Designing a helical minibinder against a pyridoxamine 5'-phosphate oxidase family protein

The chemical problem at this site was to cover exposed hydrophobic side chains without stranding the acidic groups and glycine-rich backbone beside them. Much of that surface lay in loops, where a binder had to offer both greasy packing and hydrogen-bond partners. The target was a pyridoxamine 5'-phosphate oxidase family protein from Actinomycetes, and the starting binder had 89 residues.

Target sequence: MTTNPAPWLGQLQEQSFDRASRTLRKAYPPERRMSGAQLARYLERRVYALVSSTRPDGRPHAAPTLFSIHAESFWLPTLGGAARLRNVRAQPWLALSVVEGDHDTHAALLAEGPVEVVSTAPESVRDITQLRNDGGSLDWAEAWLRLTPQRLFSFAEVAWRN

Starting binder: GGDYSEEEIRRESERVRRRLFRLFFIFMWSLMDSGPDEEDAEEMERYYERAIRRIERSGDIDEIRRIVREAERELFRMYKSIMRKMRAR

The two are predicted to dock like this:
Amino acid sequence: MTTNPAPWLGQLQEQSFDRASRTLRKAYPPERRMSGAQLARYLERRVYALVSSTRPDGRPHAAPTLFSIHAESFWLPTLGGAARLRNVRAQPWLALSVVEGDHDTHAALLAEGPVEVVSTAPESVRDITQLRNDGGSLDWAEAWLRLTPQRLFSFAEVAWRN
Amino acid sequence: GGDYSEEEIRRESERVRRRLFRLFFIFMWSLMDSGPDEEDAEEMERYYERAIRRIERSGDIDEIRRIVREAERELFRMYKSIMRKMRAR
């Protein structure tokens, strides 16, 4: 059974802001953040996240990817030829972002932490990921990345926090 | 199946077309990192567009599902073929 990630997301964000600078905490006070429950709902409704890694020469690489959440981790199905696969083998750290905004909508979630390359994800993770992708085959995911975030920050306009 | 309403067929068509778009988008984004020959990228896009049109024209949910599964397999085959060519350069 997939566990509700809301408590974990809320606690991770609280810890992240507690360790952050005073300036950041003042700029994004609790009323401007998503709660754990809001984060879980926000992420459930999103198909892509932008995933950032470090190339061997230090330049950033970013690409959209599907994701799922399981066991306090983000799981990323990954093509065998994907640049981020080579990048994380050399520098095992990822940032994951979901950002949106226009005139009326402002929301962002930023997470980062260590990442592990896994050849095959657990069946539960594959099932969840497939369901999130409308039942699409995951045969193309020749590898998986398991991001265990150490930091998570969010911001949302009041309408999105409900 | 013959037991589905027109609305159910339309919803399934939209669902699988979104699913196919996501795969095409992910594959194309990965290829663009490596700089594929323009001809190869265009051929993959034309295949994707044909598959979408086949799904749109179908009134049969079983057929829609068969087409999308076929397209997923073929797009992945094309992706791997293009990647092999780029690595051989």
């Amino acid at each position: 059974m997939t566990t509700n990630p809301a408590p974990w997301l809320g606690q991770l964000q609280e810890q992240s802001f507690d360790r952050a600078s005073r300036t950041l905490r003042k700029a994004y006070p609790p009323e401007r953040r998503m709660s754990g429950a809001q984060l879980a709902r926000y992420l459930e409704r999103r198909v892509y996240a932008l995933v950032s890694s470090t190339r061997p020469d230090g330049r950033p690489h970013a690409a959209p990817t599907l994701f799922s959440i399981h066991a306090e981790s983000f799981w990323l199905p990954t093509l065998g030829g994907a640049a981020r696969l080579r990048n994380v083998r050399a520098q095992p750290w990822l940032a994951l972002s979901v950002v949106e905004g226009d005139h009326d909508t402002h929301a962002a979630l930023l997470a980062e932490g260590p990442v592990e390359v896994v050849s095959t994800a657990p069946e539960s993770v594959r099932d969840i990921t497939q369901l999130r992708n409308d039942g699409g085959s995951l045969d193309w995911a020749e590898a998986w990345l398991r991001l265990t975030p150490q930091r998570l920050f969010s911001f949302a306009e009041v309408a999105w926090r409900n | 199946g013959g037991d589905y309403s027109e609305e159910e067929i339309r919803r399934e068509s939209e669902r699988v077309r979104r699913r196919l778009f996501r795969l095409f988008f992910i594959f194309m984004w990965s290829l663009m990192d490596s700089g594929p020959d323009e001809e190869d990228a265009e051929e993959m896009e034309r295949y994707y567009e044909r598959a979408i049109r086949r799904i749109e024209r179908s009134g049969d949910i079983d057929e829609i599902r068969r087409i999308v599964r076929e397209a997923e397999r073929e797009l992945f085959r094309m992706y791997k073929s293009i990647m092999r060519k780029m690595r051989a350069r």

All structures and binding outcomes here were computational estimates, and none was measured. Each design was compared with the parent sequence, meaning the best one up to that point. Residues belong to the binder unless marked as the target's.

Design 1. So here's the deal with L23->K/F25->Q: it was predicted to bind worse. In helix 1, L23 had rested on target W140, and F25 on target Y48 and P64. Lysine kept the tryptophan contact and hydrogen-bonded to the backbone of target S137, while glutamine only grazed target Y48. The new bond apparently did not pay for making two hydrophobic positions polar.

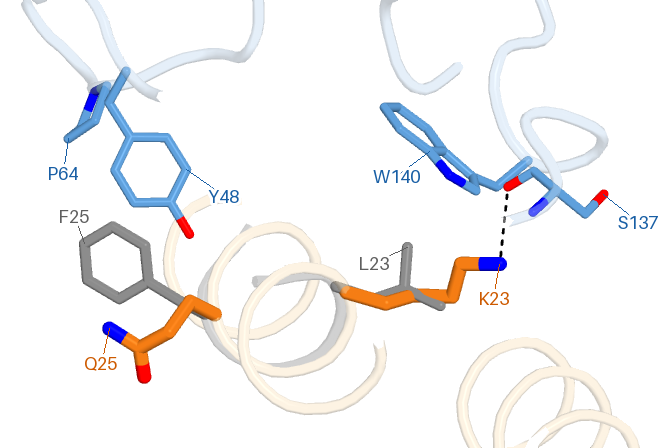
L23->K/F25->Q near target Y48, P64, S137 and W140, with old side chains gray, new ones orange and target residues blue. Dashes in these pictures mark polar contacts in a single prediction; the text counts only contacts that most of the models share.

Design 2. It seemed that R22->Y/I26->V, placed in the parent sequence, was very unfavorable to predicted binding. R22 had lain against target V47 and Y48, hydrogen-bonded to target N133 and formed a salt bridge with target D134. Tyrosine found other contacts, including the backbone of target L66, but lost both of arginine's polar partners. The shorter valine touched target L79 instead of L66 and W140. Either change could have been costly.

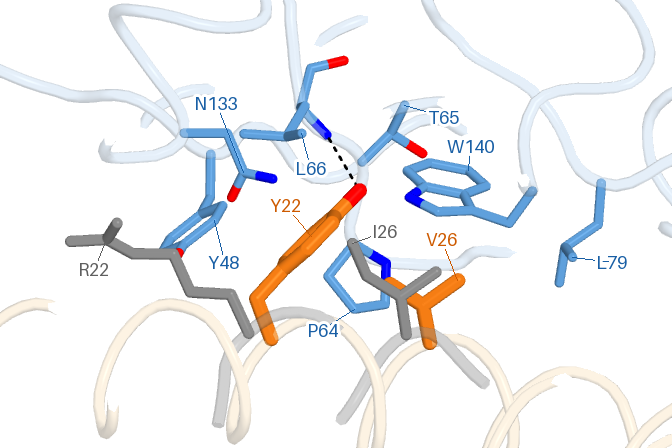
R22->Y/I26->V with target Y48, P64, T65, L66, L79, N133 and W140.

Design 3. I checked R22->S/F76->L/Y79->H in silico, and it looked like a downgrade. Serine hydrogen-bonded to target Y48 and N133 but could not supply a salt bridge. In helix 3, leucine met target D139 and W140 while giving up phenylalanine's contacts with target L79 and E142. Histidine stayed on target L79. The missing charge and the missing ring at 76 were both plausible causes.

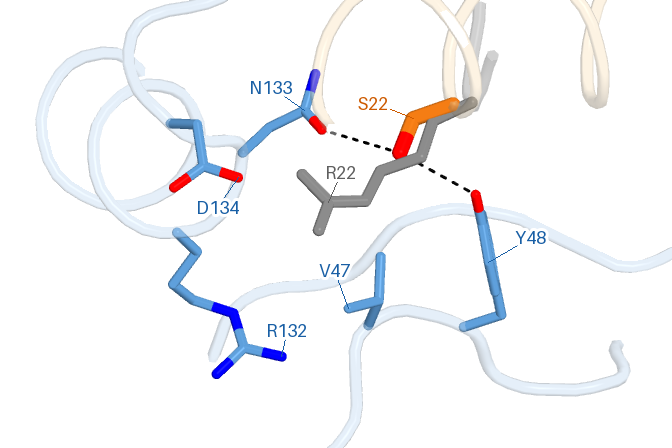
R22->S with target V47, Y48, R132, N133 and D134.

Design 4. The model said R19->A/S30->D/M44->L strengthened the interface, and it became the parent sequence. R19 had hydrogen-bonded to the backbone of target D134 and lain along target D134 to G136, a loop that alanine merely brushed. D30 sat more firmly on target L79 than serine had, and position 44 in helix 2 made no lasting target contact. Elsewhere, E72 gained a hydrogen bond to the backbone of target S137. Removing a bulky arginine may have let the loop settle, but no edit was tested alone.

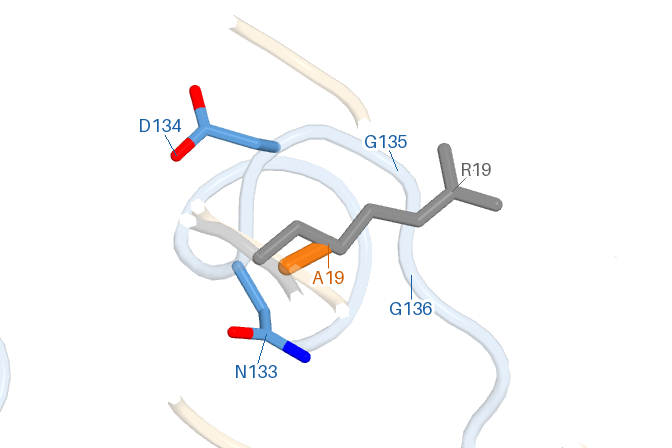
R19->A with target N133, D134, G135 and G136.

Design 5. Consider W29->I/E72->N, which left predicted binding about the same, so the parent sequence stayed. Isoleucine only skimmed target A63 and P64, where tryptophan had packed, and asparagine lost the bond to target S137. A new salt bridge between K80 and target E142 may have compensated, or the lost contacts may have been worth little.

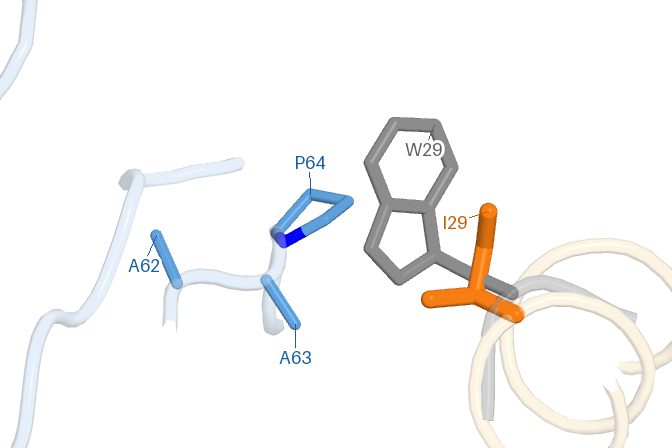
W29->I with target A62, A63 and P64.

Design 6. Following A19->Q/F27->S/W29->Q, the binder was expected to hold the target far less tightly. Q19 touched target G136, and Q29 retained target P64 but not A63. F27 had covered target L79 and W140, whereas serine scarcely reached the leucine. New bonds to the backbone of target G81 and A82 did not rescue the design. Since a smaller residue at 29 had been tolerated, losing F27 was my main suspect.

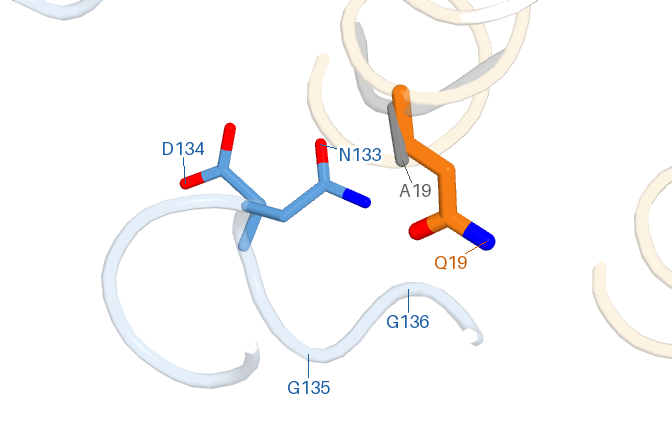
A19->Q with target N133, D134, G135 and G136.

Design 7. The deal with F21->Y/F25->P/F27->L was weaker predicted binding. Position 21 just grazed target Y48 with either ring. Proline lost most of F25's packing, leucine kept target L79 but let go of W140, and R22 lost its bond to target N133. Proline also lacks the backbone NH that a helix needs, so distortion may have added to the cost.

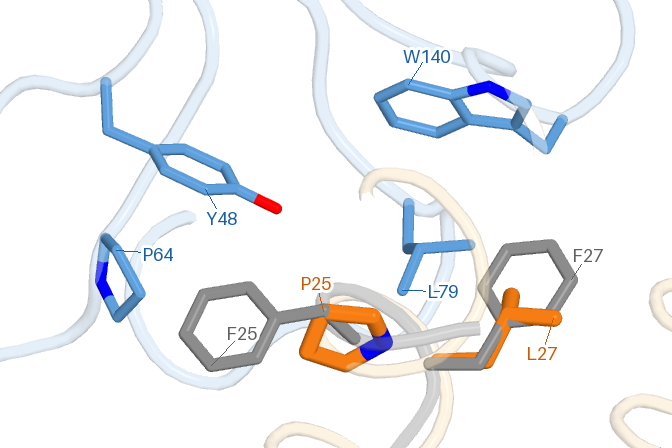
F27->L and F25->P with target Y48, P64, L79 and W140.

Design 8. R15->Q/F27->Y appeared strongly unfavorable to binding in the model. The contacts did not explain this: glutamine kept arginine's bond to the backbone of target D134, and tyrosine still covered target L79 and W140. Burying a hydroxyl or removing a positive charge near an acidic loop could have hurt, but both were guesses.

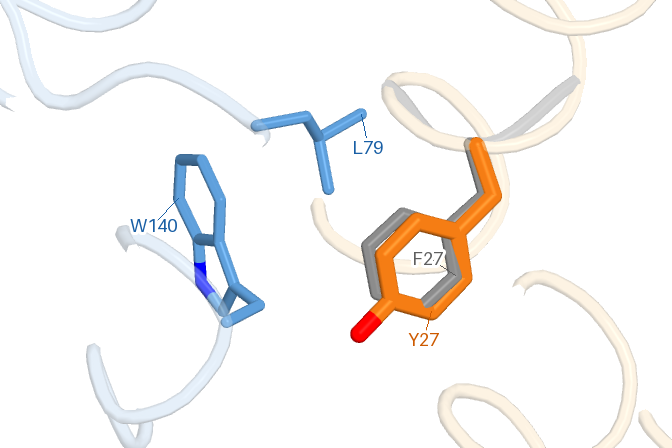
F27->Y with target L79 and W140.

Design 9. Checked computationally, L23->F/F76->L looked like a large downgrade. Position 23 remained on target W140, while position 76 kept that tryptophan but lost target L79 and E142. As in design 3, leucine probably filled the space less well than an aromatic ring. A rigid phenylalanine at 23 may also have crowded the tryptophan.

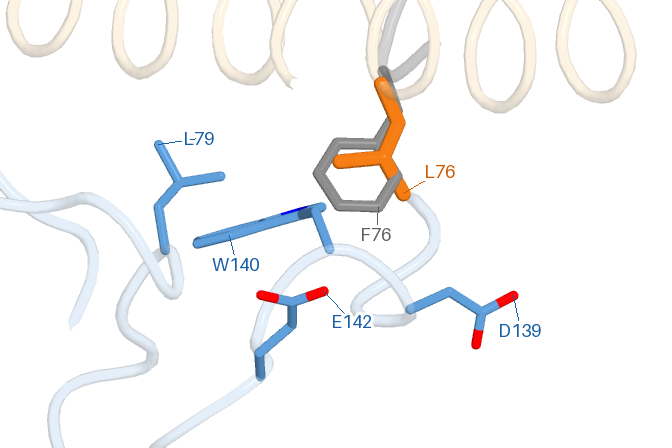
F76->L with target L79, D139, W140 and E142.

Design 10. The model said R11->E/E14->A/F76->W left the interface about as strong, and it was not adopted. Positions 11 and 14 had no persistent contact with the target. Tryptophan preserved phenylalanine's contacts with target L79, W140 and E142, suggesting that this spot accepted a larger ring without rewarding it.

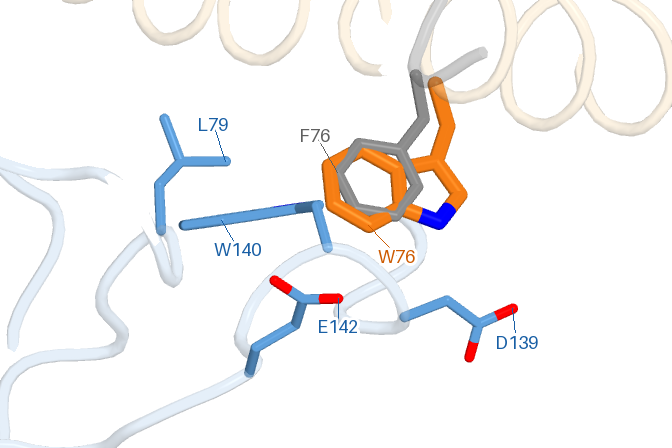
F76->W with target L79, D139, W140 and E142.

Design 11. Take R22->Y/E72->K, which made predicted binding much worse. No reliable bound arrangement emerged, so the new contacts could not be read. The edits removed the arginine that paired with target D134 and reversed the charge beside target S137. Asparagine at 72 had been tolerated and tyrosine at 22 had already featured in a large loss, which pointed to R22 without clearing the lysine.

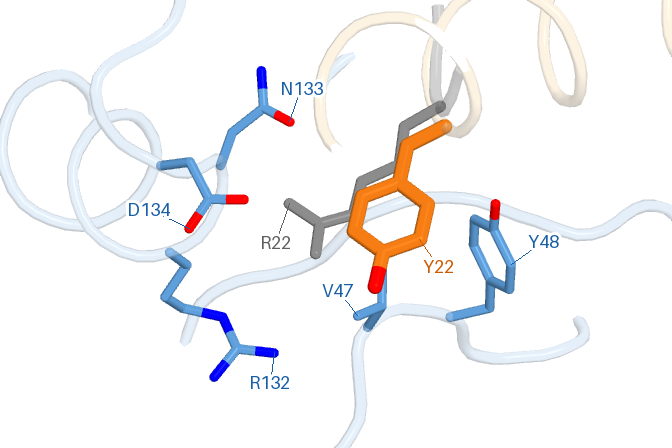
R22->Y with target V47, Y48, R132, N133 and D134.

Design 12. After F21->V/D30->K, the binder was predicted to bind less tightly. Valine lost the faint touch on target Y48, and lysine lay against target L79 as aspartate had. Such small contact changes explained little. The charge reversal may have mattered, as may valine's poor fit to a helix.

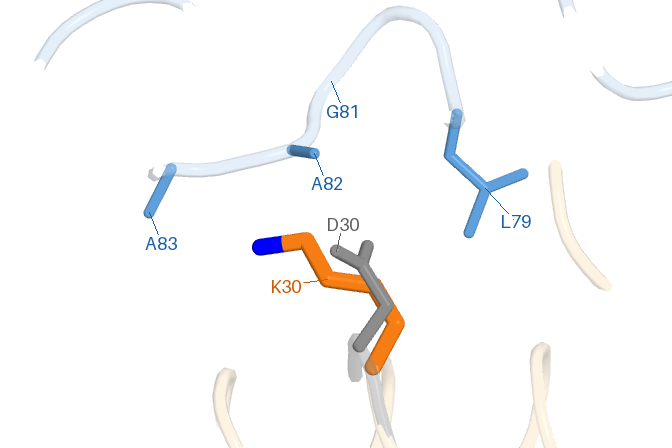
D30->K with target L79, G81, A82 and A83.

Design 13. Here's the deal with P36->A/I64->L: predicted binding was about the same, and the parent sequence stayed. Neither the loop position 36 nor position 64 in helix 3 engaged the target, before or after. Elsewhere, K80 paired with target E142 and R22 lost its bond to target N133, with no evident net effect.

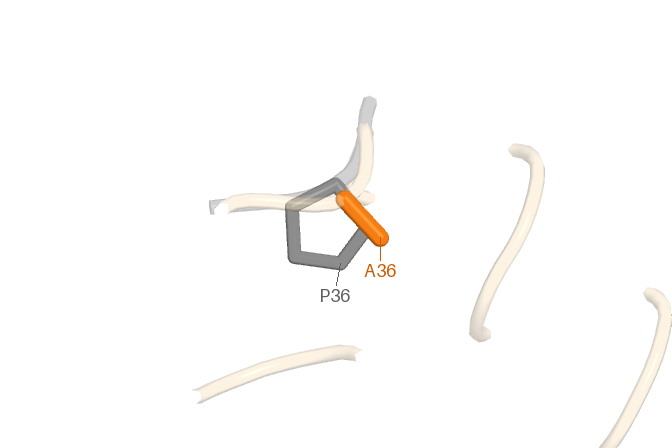
P36->A, with no target residue close enough to draw.

Design 14. It seemed that L23->M/S34->N favored predicted binding, and it became the parent sequence. Methionine lay on target W140 as leucine had, and position 34 made no steady target contact either way. A flexible, uncharged side chain may have molded to the ring better than leucine, lysine or phenylalanine. The contacts did not show a reason, though, and N34 could have helped indirectly.

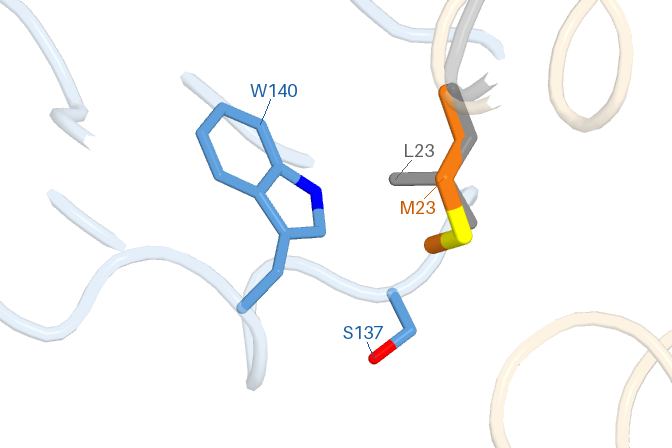
L23->M with target S137 and W140.

Design 15. I checked G1->S/Y79->H in silico, and it looked like a wash, so it was not kept. The N-terminal residue did not engage the target, and histidine replaced tyrosine's ring against target L79. That tolerance suggested the loss in design 3 had come from its other edits.

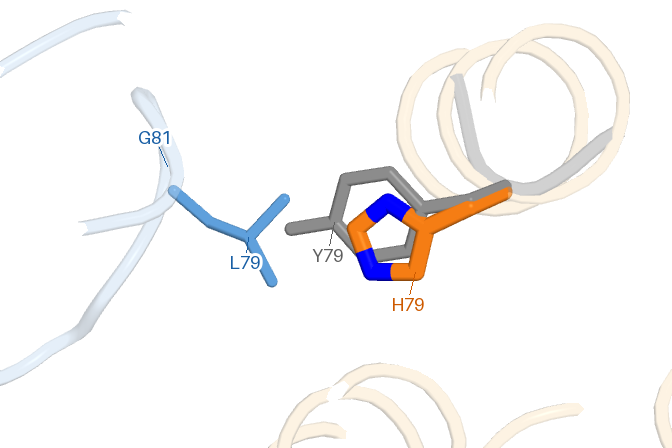
Y79->H with target L79 and G81.

Design 16. The model said D3->N/F25->M/G35->E left binding roughly intact, and the parent sequence stood. Loop positions 3 and 35 stayed clear of the target. Methionine lost target P64 and only brushed Y48, while W29 gained a bond to the backbone of target A62. Glutamine and proline had shed the same packing, so that loss alone probably did not explain designs 1 and 7.

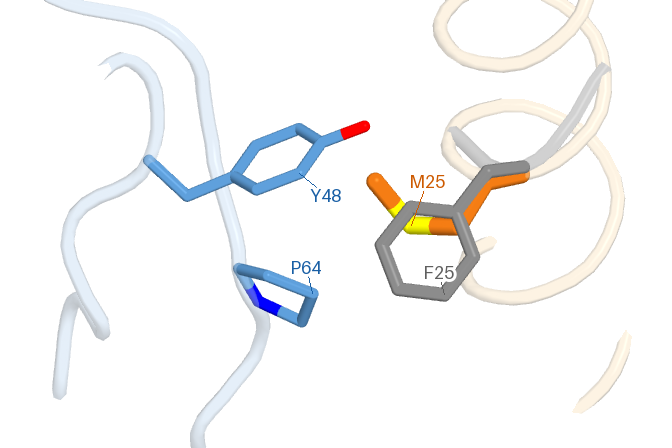
F25->M with target Y48 and P64.

The best overall was design 14, which carried R19->A/L23->M/S30->D/S34->N/M44->L. It was predicted to bind better than the start, and its interface was modelled with confidence.

Final binder: GGDYSEEEIRRESERVRRALFRMFFIFMWDLMDNGPDEEDAEELERYYERAIRRIERSGDIDEIRRIVREAERELFRMYKSIMRKMRAR

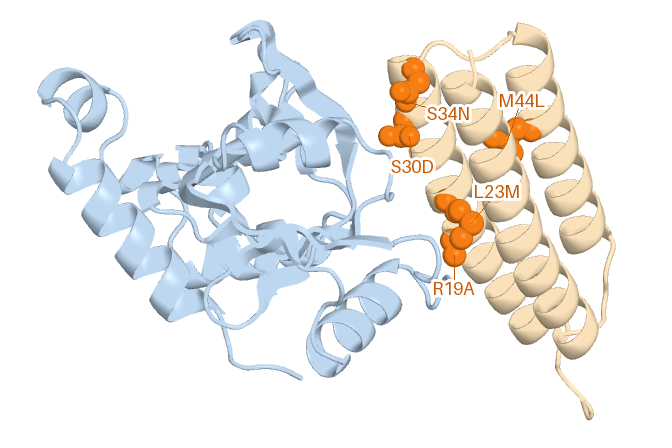
The final complex, with the target pale blue, the binder pale orange and side chains that differ from the start as orange spheres.

For this target, the predictions favored a hydrophobic cluster around target L66, L79 and W140: methionine at 23, isoleucine at 26, phenylalanine at 27 and a large aromatic at 76. They also favored arginine at 22, which joined R15 and R18 in engaging target D134 in the final model. Around the edges, F25 and W29 covered target Y48, A63 and P64, D33 bonded to target H61, E72 to target S137, and K80 paired with target E142. Methionine at 25, isoleucine at 29 and histidine at 79 were tolerated, and alanine at 19 and aspartate at 30 were worth keeping.

Since edits always came in groups, these preferences remained inferences. The predictions argued most against replacing R22 or F27, followed by leucine at 76, lysine or phenylalanine at 23, and proline within helix 1. Extra hydrogen bonds did not reliably make up for losses at the core positions.